# Fitting a nanobody to YjcQ

A tryptophan on a strand is the most distinctive residue of this site on YjcQ, a protein from the Terrabacteria group. The site also offers aliphatic side chains, further aromatic rings and several charged groups.

Target sequence: MAKDDYQVVLYRLLVYLYACKKRKIIFDERAFQEAVKKNVDNDQYFYDVLEMAQEEGFIKGAKFQRAWGHDKIPLFDNDDLEITSAGIIYLEENSTMKKIGETLKEAVDTISKLAAIALIG

Starting nanobody: QVQLVQSGGGLVQAGGSLRLSCAASVRDFKIYLMGWYRQAPGKQRELVADITLQGFTYYADSGKGRFTISRDNAKNTVYLQMNRLKPEDTAVYYCHAPFDLDTGETAWGQGTQVTVSS

A model of the two together, with the target as the first chain:
């Protein structure tokens, strides 16, 4: 499974937003990109992943609009992008998510570092 | 209700650099997308770059690799760093903020001339 496959990027997205939902971390733009957009070189594909995740009901709070030269761009407030209960259930119960979680120690380590920073702040 | 005030620009030799700035005056609105357009004499206005609140960027091919867009959300200010300028970059540059996509409300800056001499 490639590092930029949809399911891998979706896993990172859901883990990050779940940490935010649990109040372990505060959403930060740079940390979000480092944790979630890691290994995704094509920005439009990354935006597509976010859109697909929201269309499937795993996340909520973004608008996706074609705006002057973009195919689509995600527009949201940091506080408004959230994992849903469906996203949590998918993250915790889906066999592919579990396999990815066993493989991606780096994503877990990144979230743990962000949680430690939030405890200090 | 959004006013965009631009600064920067001017005359520069080919190969040189310029930094454009655009400050937004807003009240009770968030500016989700800010960007830069340019219009050369006799040509249509074209997108150069834009940037979201989260720092997601887009660059048109004409400036990709040479231009860098950034923003300071605390100041509601967007910047365009233009390096290795070419005579073809000569244009009036406009800041733009489509700040309410539900209503279609947008704002344009007053424009600033960039002239690149060979």
């Amino acid at each position: 499974m490639a590092k930029d496959d949809y399911q891998v990027v979706l896993y990172r997205l859901l883990v990050y937003l779940y940490a935010c939902k649990k109040r372990k971390i505060i959403f930060d733009e740079r940390a979000f990109q480092e944790a979630v957009k890691k290994n995704v070189d094509n920005d439009q594909y990354f935006y597509d992943v976010l859109e697909m995740a929201q269309e499937e009901g795993f996340i909520k709070g973004a608008k996706f609009q074609r705006a002057w030269g973009h195919d689509k761009i995600p527009l949201f407030d940091n506080d408004d992008l959230e994992i849903t209960s469906a996203g949590i259930i998918y993250l915790e119960e889906n066999s592919t998510m579990k396999k990815i979680g066993e493989t991606l120690k780096e994503a877990v380590d990144t979230i743990s570092k962000l949680a430690a920073i939030a405890l200090i702040g | 209700q959004v006013q965009l005030v631009q600064s920067g620009g001017g005359l520069v030799q080919a190969g040189g650099s310029l930094r454009l700035s655009c400050a937004a005056s807003v009240r009770d609105f968030k500016i989700y997308l800010m960007g830069w357009y340019r219009q050369a004499p006799g040509k249509q206005r074209e997108l150069v770059a834009d940037i979201t609140l989260q720092g997601f960027t887009y660059y048109a091919d004409s400036g990709k690799g040479r231009f860098t867009i950034s923003r300071d959300n605390a100041k509601n200010t967007v910047y365009l760093q233009m390096n290795r300028l070419k005579p073809e970059d000569t244009a009036v540059y406009y800041c733009h903020a489509p700040f309410d996509l539900d209503t279609g409300e947008t704002a344009w800056g007053q424009g600033t001339q960039v002239t690149v001499s060979s």

All structures and binding effects here are computed rather than measured, and may be mistaken. Numbering is sequential along each chain, not by an antibody scheme. Every substitution is in the binder, and each candidate is compared with the parent, the best design so far. The starting nanobody has no reliable pose, so what its residues touch is unknown.

## Leu53 to Ile

This substitution in CDR2, the second binding loop, moves a side-chain branch closer to the backbone. Predicted affinity is lower, and the pose remains uncertain.

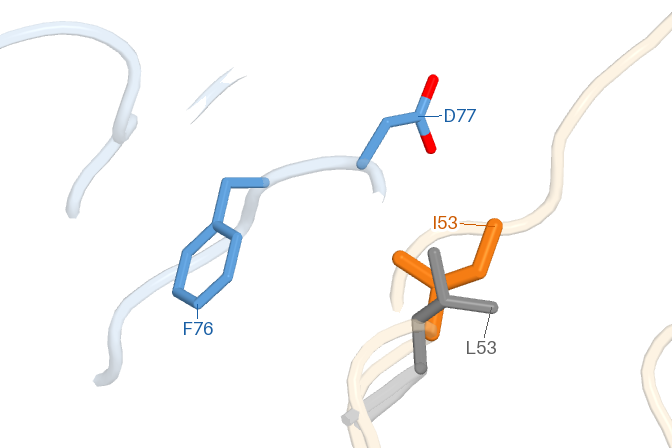
Leu53 to Ile, with the old side chain gray, the new one orange, and target Phe76 and Asp77 blue. Only one of the repeated predictions is pictured each time, with dashes for its possible hydrogen bonds; only those that persist from model to model count as bonds in the text.

## Lys30 to Glu and His96 to Leu

A charge reverses in CDR1, and a CDR3 residue becomes hydrophobic. The pair gives a predicted loss, with no dependable structure to show which is responsible.

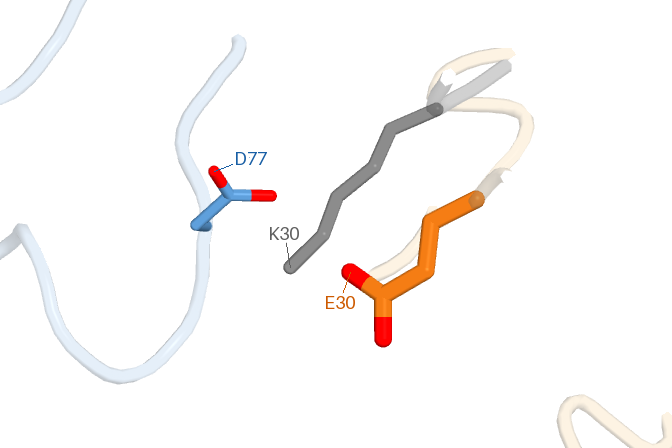
Lys30 to Glu, with target Asp77.

## Thr52 to Arg

A small polar CDR2 residue becomes long and positive. The candidate ranks worse. Crowding is conceivable, but its placement is unresolved.

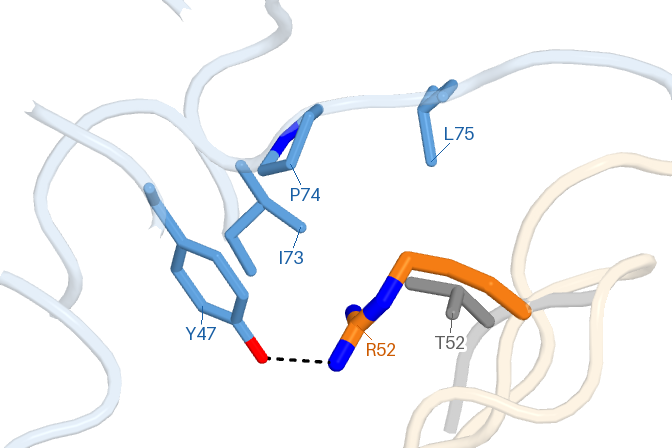
Thr52 to Arg, with target Tyr47, Ile73, Pro74 and Leu75.

## Asp102 to Ser

Serine removes a negative charge from CDR3. Predicted affinity is about the same, the pose stays unsettled, and the parent keeps aspartate.

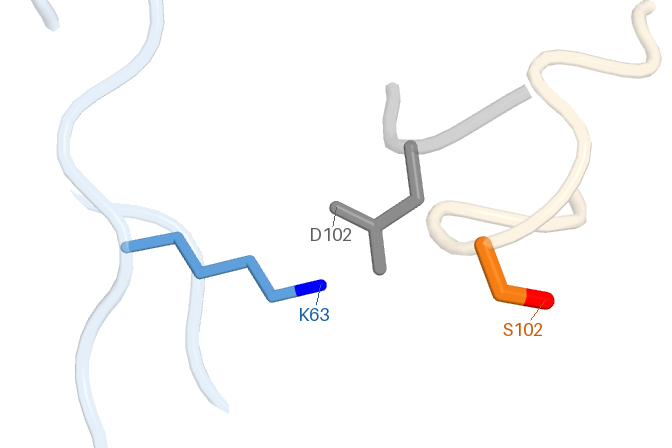
Asp102 to Ser, with target Lys63.

## Leu33 to Thr and Asp102 to Gly

CDR1 trades leucine for a smaller polar residue, while CDR3 takes a flexible glycine. Together they rank worse, without trustworthy contacts to explain why.

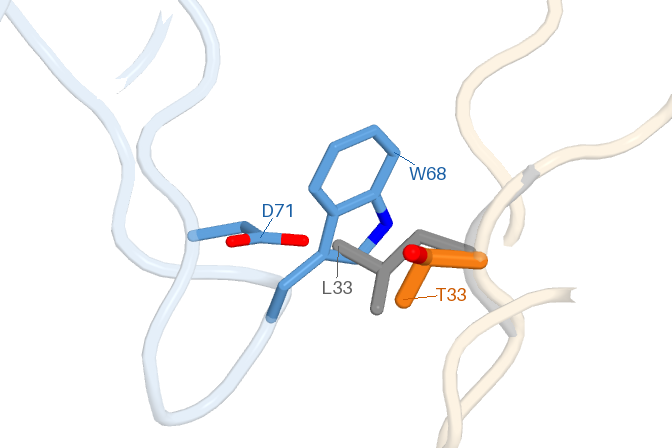
Leu33 to Thr, with the old binder laid onto the new pose and target Trp68 and Asp71.

## Phe56 to Val

An aromatic ring in CDR2 gives way to a short branched group. A predicted loss follows, possibly from reduced hydrophobic surface, although the pose is unreliable.

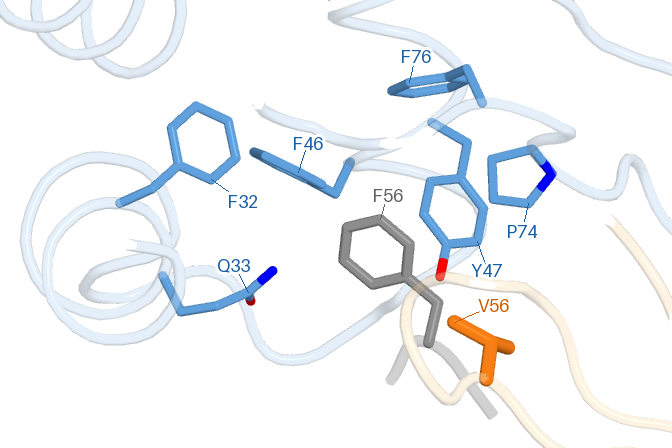
Phe56 to Val, with target Phe32, Phe46, Tyr47 and Phe76.

## Gln54 to Asn

This CDR2 substitution keeps the amide but shortens its reach by one carbon. Predicted affinity falls, and the model is too uncertain to supply a cause.

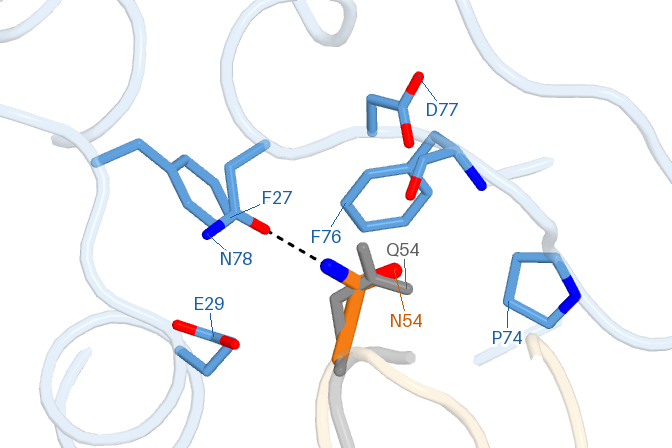
Gln54 to Asn, with target Glu29, Phe76 and Asn78.

## Tyr32 to Trp and Gly55 to Arg

CDR1 receives a larger ring and CDR2 a positive charge. The candidate ranks worse and still lacks a clear pose. The two effects cannot be separated.

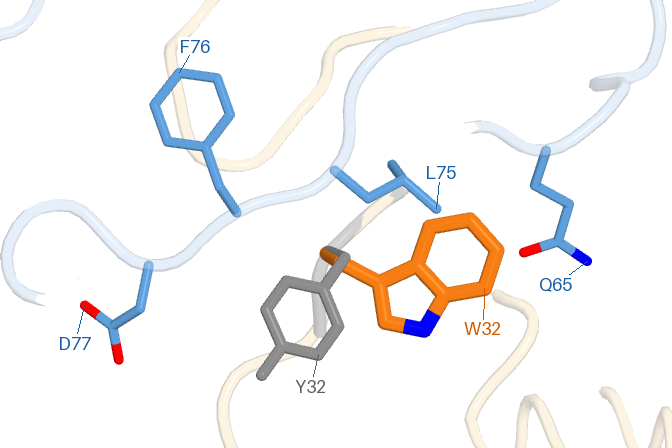
Tyr32 to Trp, with target Leu75, Phe76 and Asp77.

## Gln54 to Arg

The CDR2 amide now becomes a longer, charged group. This is a predicted loss, again without a settled pose. Since asparagine also ranks worse, glutamine's length and neutrality may both matter.

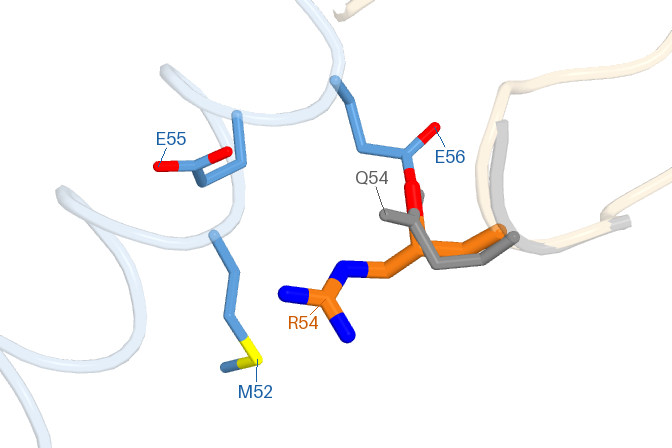
Gln54 to Arg, with the old binder laid onto the new pose and target Met52, Glu55 and Glu56.

## Tyr58 to Leu and Gly104 to Phe

CDR2 gives up an aromatic ring and CDR3 acquires one. The result is a predicted gain, and this candidate becomes the parent.

Contacts can now be read: binder Leu58 rests against target Asp71, and binder Phe104 against target Gln65. Polar residues have carbon stems that hydrophobic groups can cover, which may help here, but this comparison cannot divide the credit.

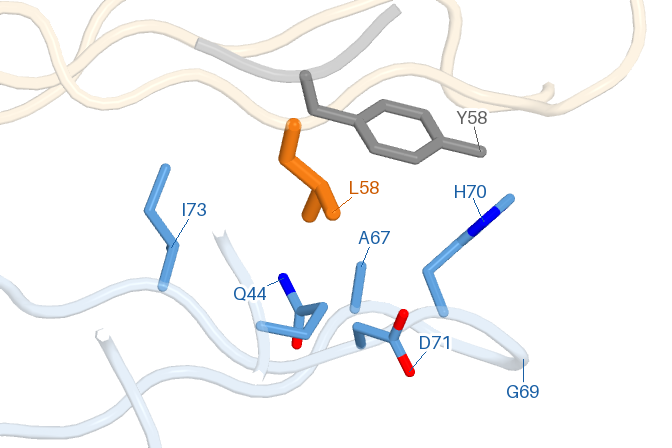
Tyr58 to Leu, with target Ala67, Asp71 and Ile73.

## Pro98 to Leu

Pro98 in CDR3 makes no consistent contact with the target. With leucine, predicted affinity is far higher, and the substitution is carried forward.

Leu98 itself only grazes target Leu75. However, binder Leu101 gains a backbone hydrogen bond to target Lys63 and packing against target Phe76. Proline restricts backbone geometry, so removing it plausibly lets the loop settle onto the target. A substitution can act largely through its neighbours.

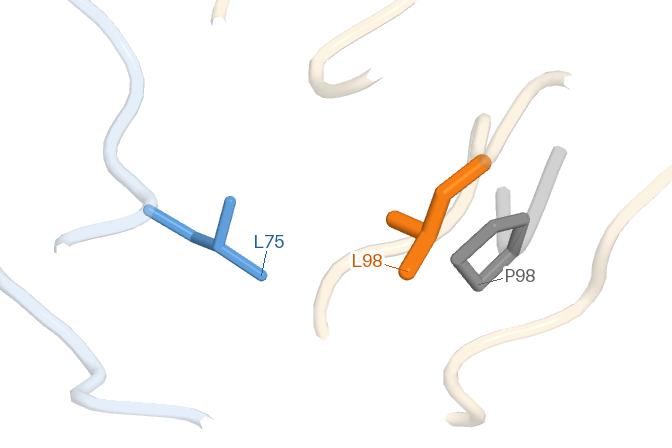
Pro98 to Leu, with target Leu75.

## Phe104 to Ile

In this parent, Phe104 lies against target Lys63. Replacing it with isoleucine brings a large predicted loss.

The pose shifts, and Ile104 meets target Ile111 instead. Binder Leu58 leaves target Asp71, and binder Asp102 loses its salt bridge to target Lys63. A side chain branched next to the backbone may be unable to support the parent's loop arrangement.

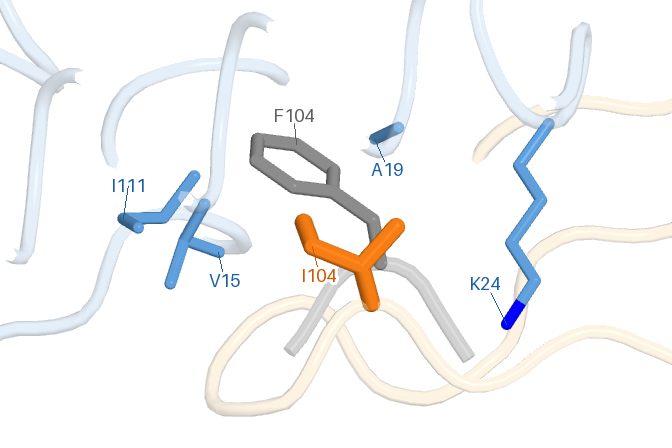
Phe104 to Ile, with the old binder laid onto the new pose and target Val15, Ala19, Lys24 and Ile111.

## Gly55 to Leu and Phe104 to Leu

Leucine replaces both Gly55, which brushes target Gln33, and Phe104, which leans on target Lys63. Predicted affinity is essentially unchanged, and the parent stays.

Each leucine makes only faint contact with its predecessor's partner. The salt bridge from binder Asp102 to target Lys63 disappears here too, so it seems dispensable. Position 104 may accept leucine more readily than isoleucine, though compensation by Leu55 is possible.

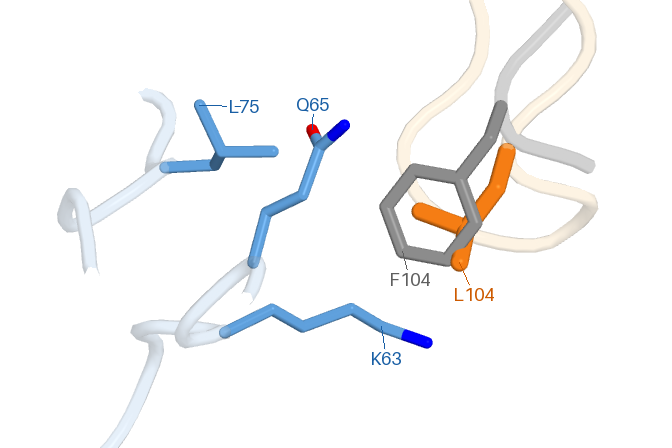
Phe104 to Leu, with target Lys63, Gln65 and Leu75.

## Leu58 to Tyr

Leu58, in contact with target Asp71, returns to the starting tyrosine. The candidate ranks worse.

Tyrosine actually touches more of the target, reaching Ala67, Trp68 and Asp71, so the contacts alone do not explain the result. Its rigid, polar-tipped ring may fit less comfortably. This reversion isolates position 58 and favors leucine in the present parent.

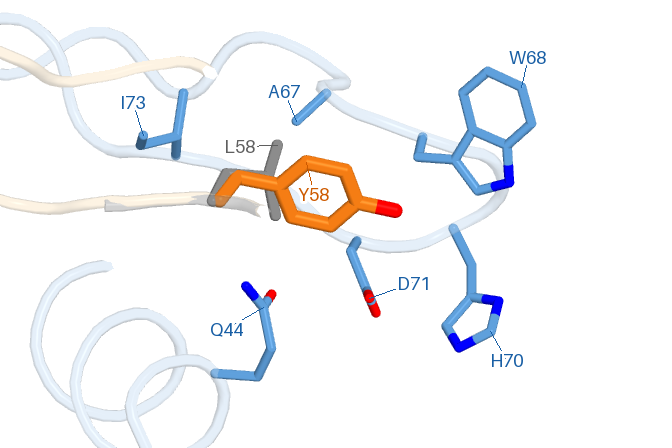
Leu58 to Tyr, with target Ala67, Trp68 and Asp71.

## Leu58 to Val

The same leucine beside target Asp71 is shortened to valine. The ranking holds about level, and leucine is retained.

Val58 touches target Asp71 and Ile73. Taken with tyrosine, this suggests a preference for a modest aliphatic side chain, with some freedom in shape.

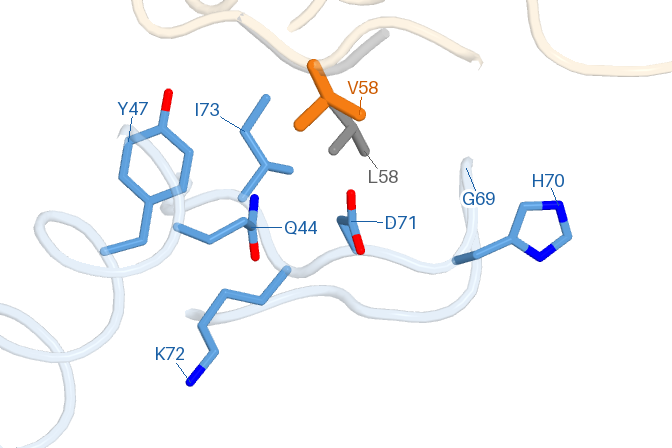
Leu58 to Val, with target Asp71 and Ile73.

## Asp50 to Gln

Asp50 in CDR2 has no persistent target partner, and glutamine makes it longer and neutral. This candidate ranks better and becomes the parent.

Gln50 lightly touches target Gln65 and Ile73, while binder Leu58 gains packing against Ile73. A likely explanation is that an unpaired charge is costly to shield from water near hydrophobic surface, whereas an amide is more easily accommodated.

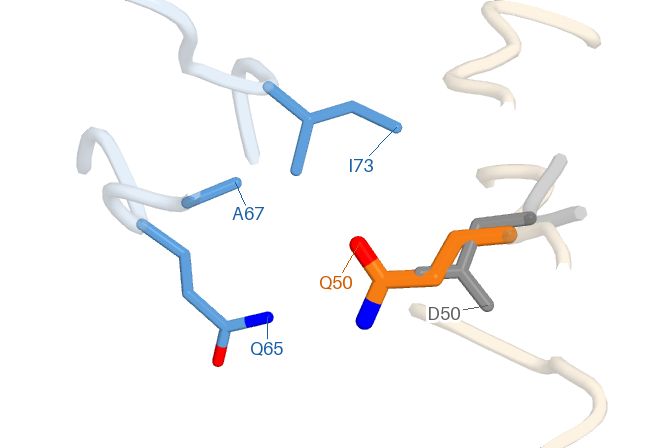
Asp50 to Gln, with target Gln65, Ala67 and Ile73.

## Leu101 to Tyr

Leu101 in CDR3 sits against target Leu75 and Phe76, and its backbone hydrogen-bonds to target Lys63. Tyrosine lowers predicted affinity.

The ring contacts all three residues and adds a hydrogen bond to the backbone of target Asp77, but the bond to Lys63 is gone. Binder Lys30 also loses its salt bridge to target Asp79, and binder Phe104 its packing on Lys63. The larger residue probably fits at the expense of surrounding interactions.

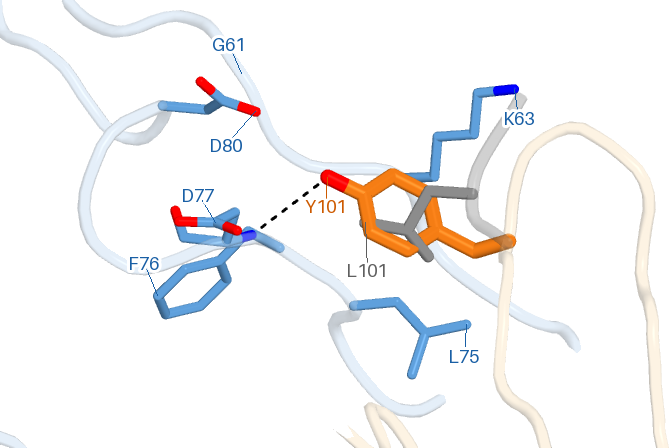
Leu101 to Tyr, with target Lys63, Leu75, Phe76 and Asp77.

## Tyr59 to Ser

Tyr59 in CDR2 only skims target Trp68. Serine makes no appreciable difference to predicted affinity and is not adopted. The same marginal contact remains, suggesting that the ring contributes little.

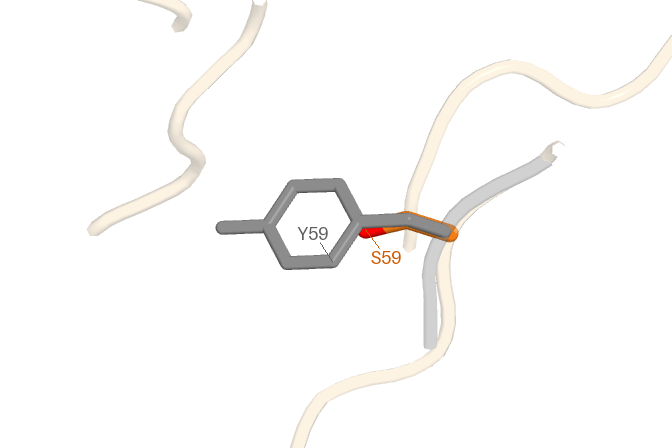
Tyr59 to Ser, with no target residue near enough to draw.

## Leu98 to Pro and Phe104 to Gly

Two CDR3 residues revert: Leu98, lightly touching target Gln65 and Leu75, and Phe104, resting on target Lys63. The candidate ranks far worse.

Neither replacement holds a steady contact. Binder Phe56 gains packing on target Leu50, but binder Lys30 loses target Asp77 and Asp79, and binder Leu33 loses target Ile73. The shape of CDR3 thus appears to influence how CDR1 sits. Proline's earlier showing suggests it contributes, but glycine's share is unknown.

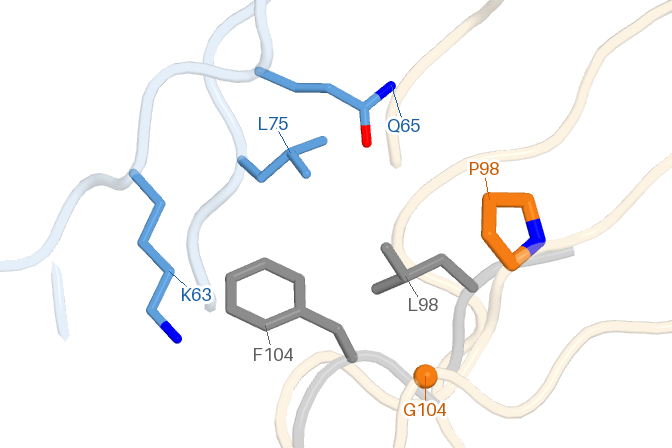
Leu98 to Pro and Phe104 to Gly, with target Lys63, Gln65 and Leu75.

## What YjcQ wants from a binder

The best design combines Asp50 to Gln, Tyr58 to Leu, Pro98 to Leu and Gly104 to Phe. Its predicted affinity is far higher than the starting nanobody's, and its interface is modelled with confidence.

Final sequence: QVQLVQSGGGLVQAGGSLRLSCAASVRDFKIYLMGWYRQAPGKQRELVAQITLQGFTLYADSGKGRFTISRDNAKNTVYLQMNRLKPEDTAVYYCHALFDLDTFETAWGQGTQVTVSS

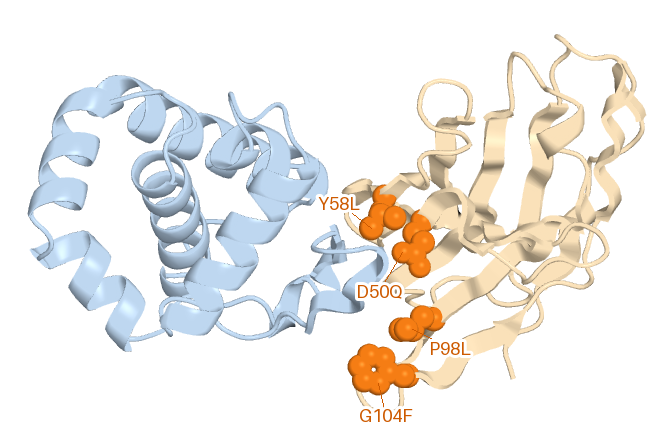
The final complex, with the target pale blue, the binder pale orange and the substituted side chains as orange spheres.

The predictions favor a hydrophobic core. Binder Phe56 supplies a ring among target Phe32, Phe46, Tyr47 and Phe76. Binder Leu33, Thr52 and Leu58 gather around target Ile73, while Leu58 and framework residues Leu47 and Ala60 meet target Trp68. Leucine or valine suits binder position 58, and neutral glutamine is preferred to aspartate at 50.

Polar partners complete the modelled interface. Binder Lys30 forms salt bridges with target Asp77 and Asp79, and binder Tyr32 hydrogen-bonds to Asp77. Binder Gln54 bonds to target Asn78 and the Phe76 backbone. The backbones of binder Gln54 and Thr57 bond to target Gln33 and Tyr47, respectively.

In CDR3, the predictions favor leucine at 98, leucine at 101 against target Leu75 and Phe76, and phenylalanine, or possibly leucine, at 104 beside target Lys63. They argue most strongly against proline at 98 and isoleucine at 104. They also disfavor tyrosine at 58 or 101, valine at 56, arginine at 52, isoleucine at 53, and asparagine or arginine at 54.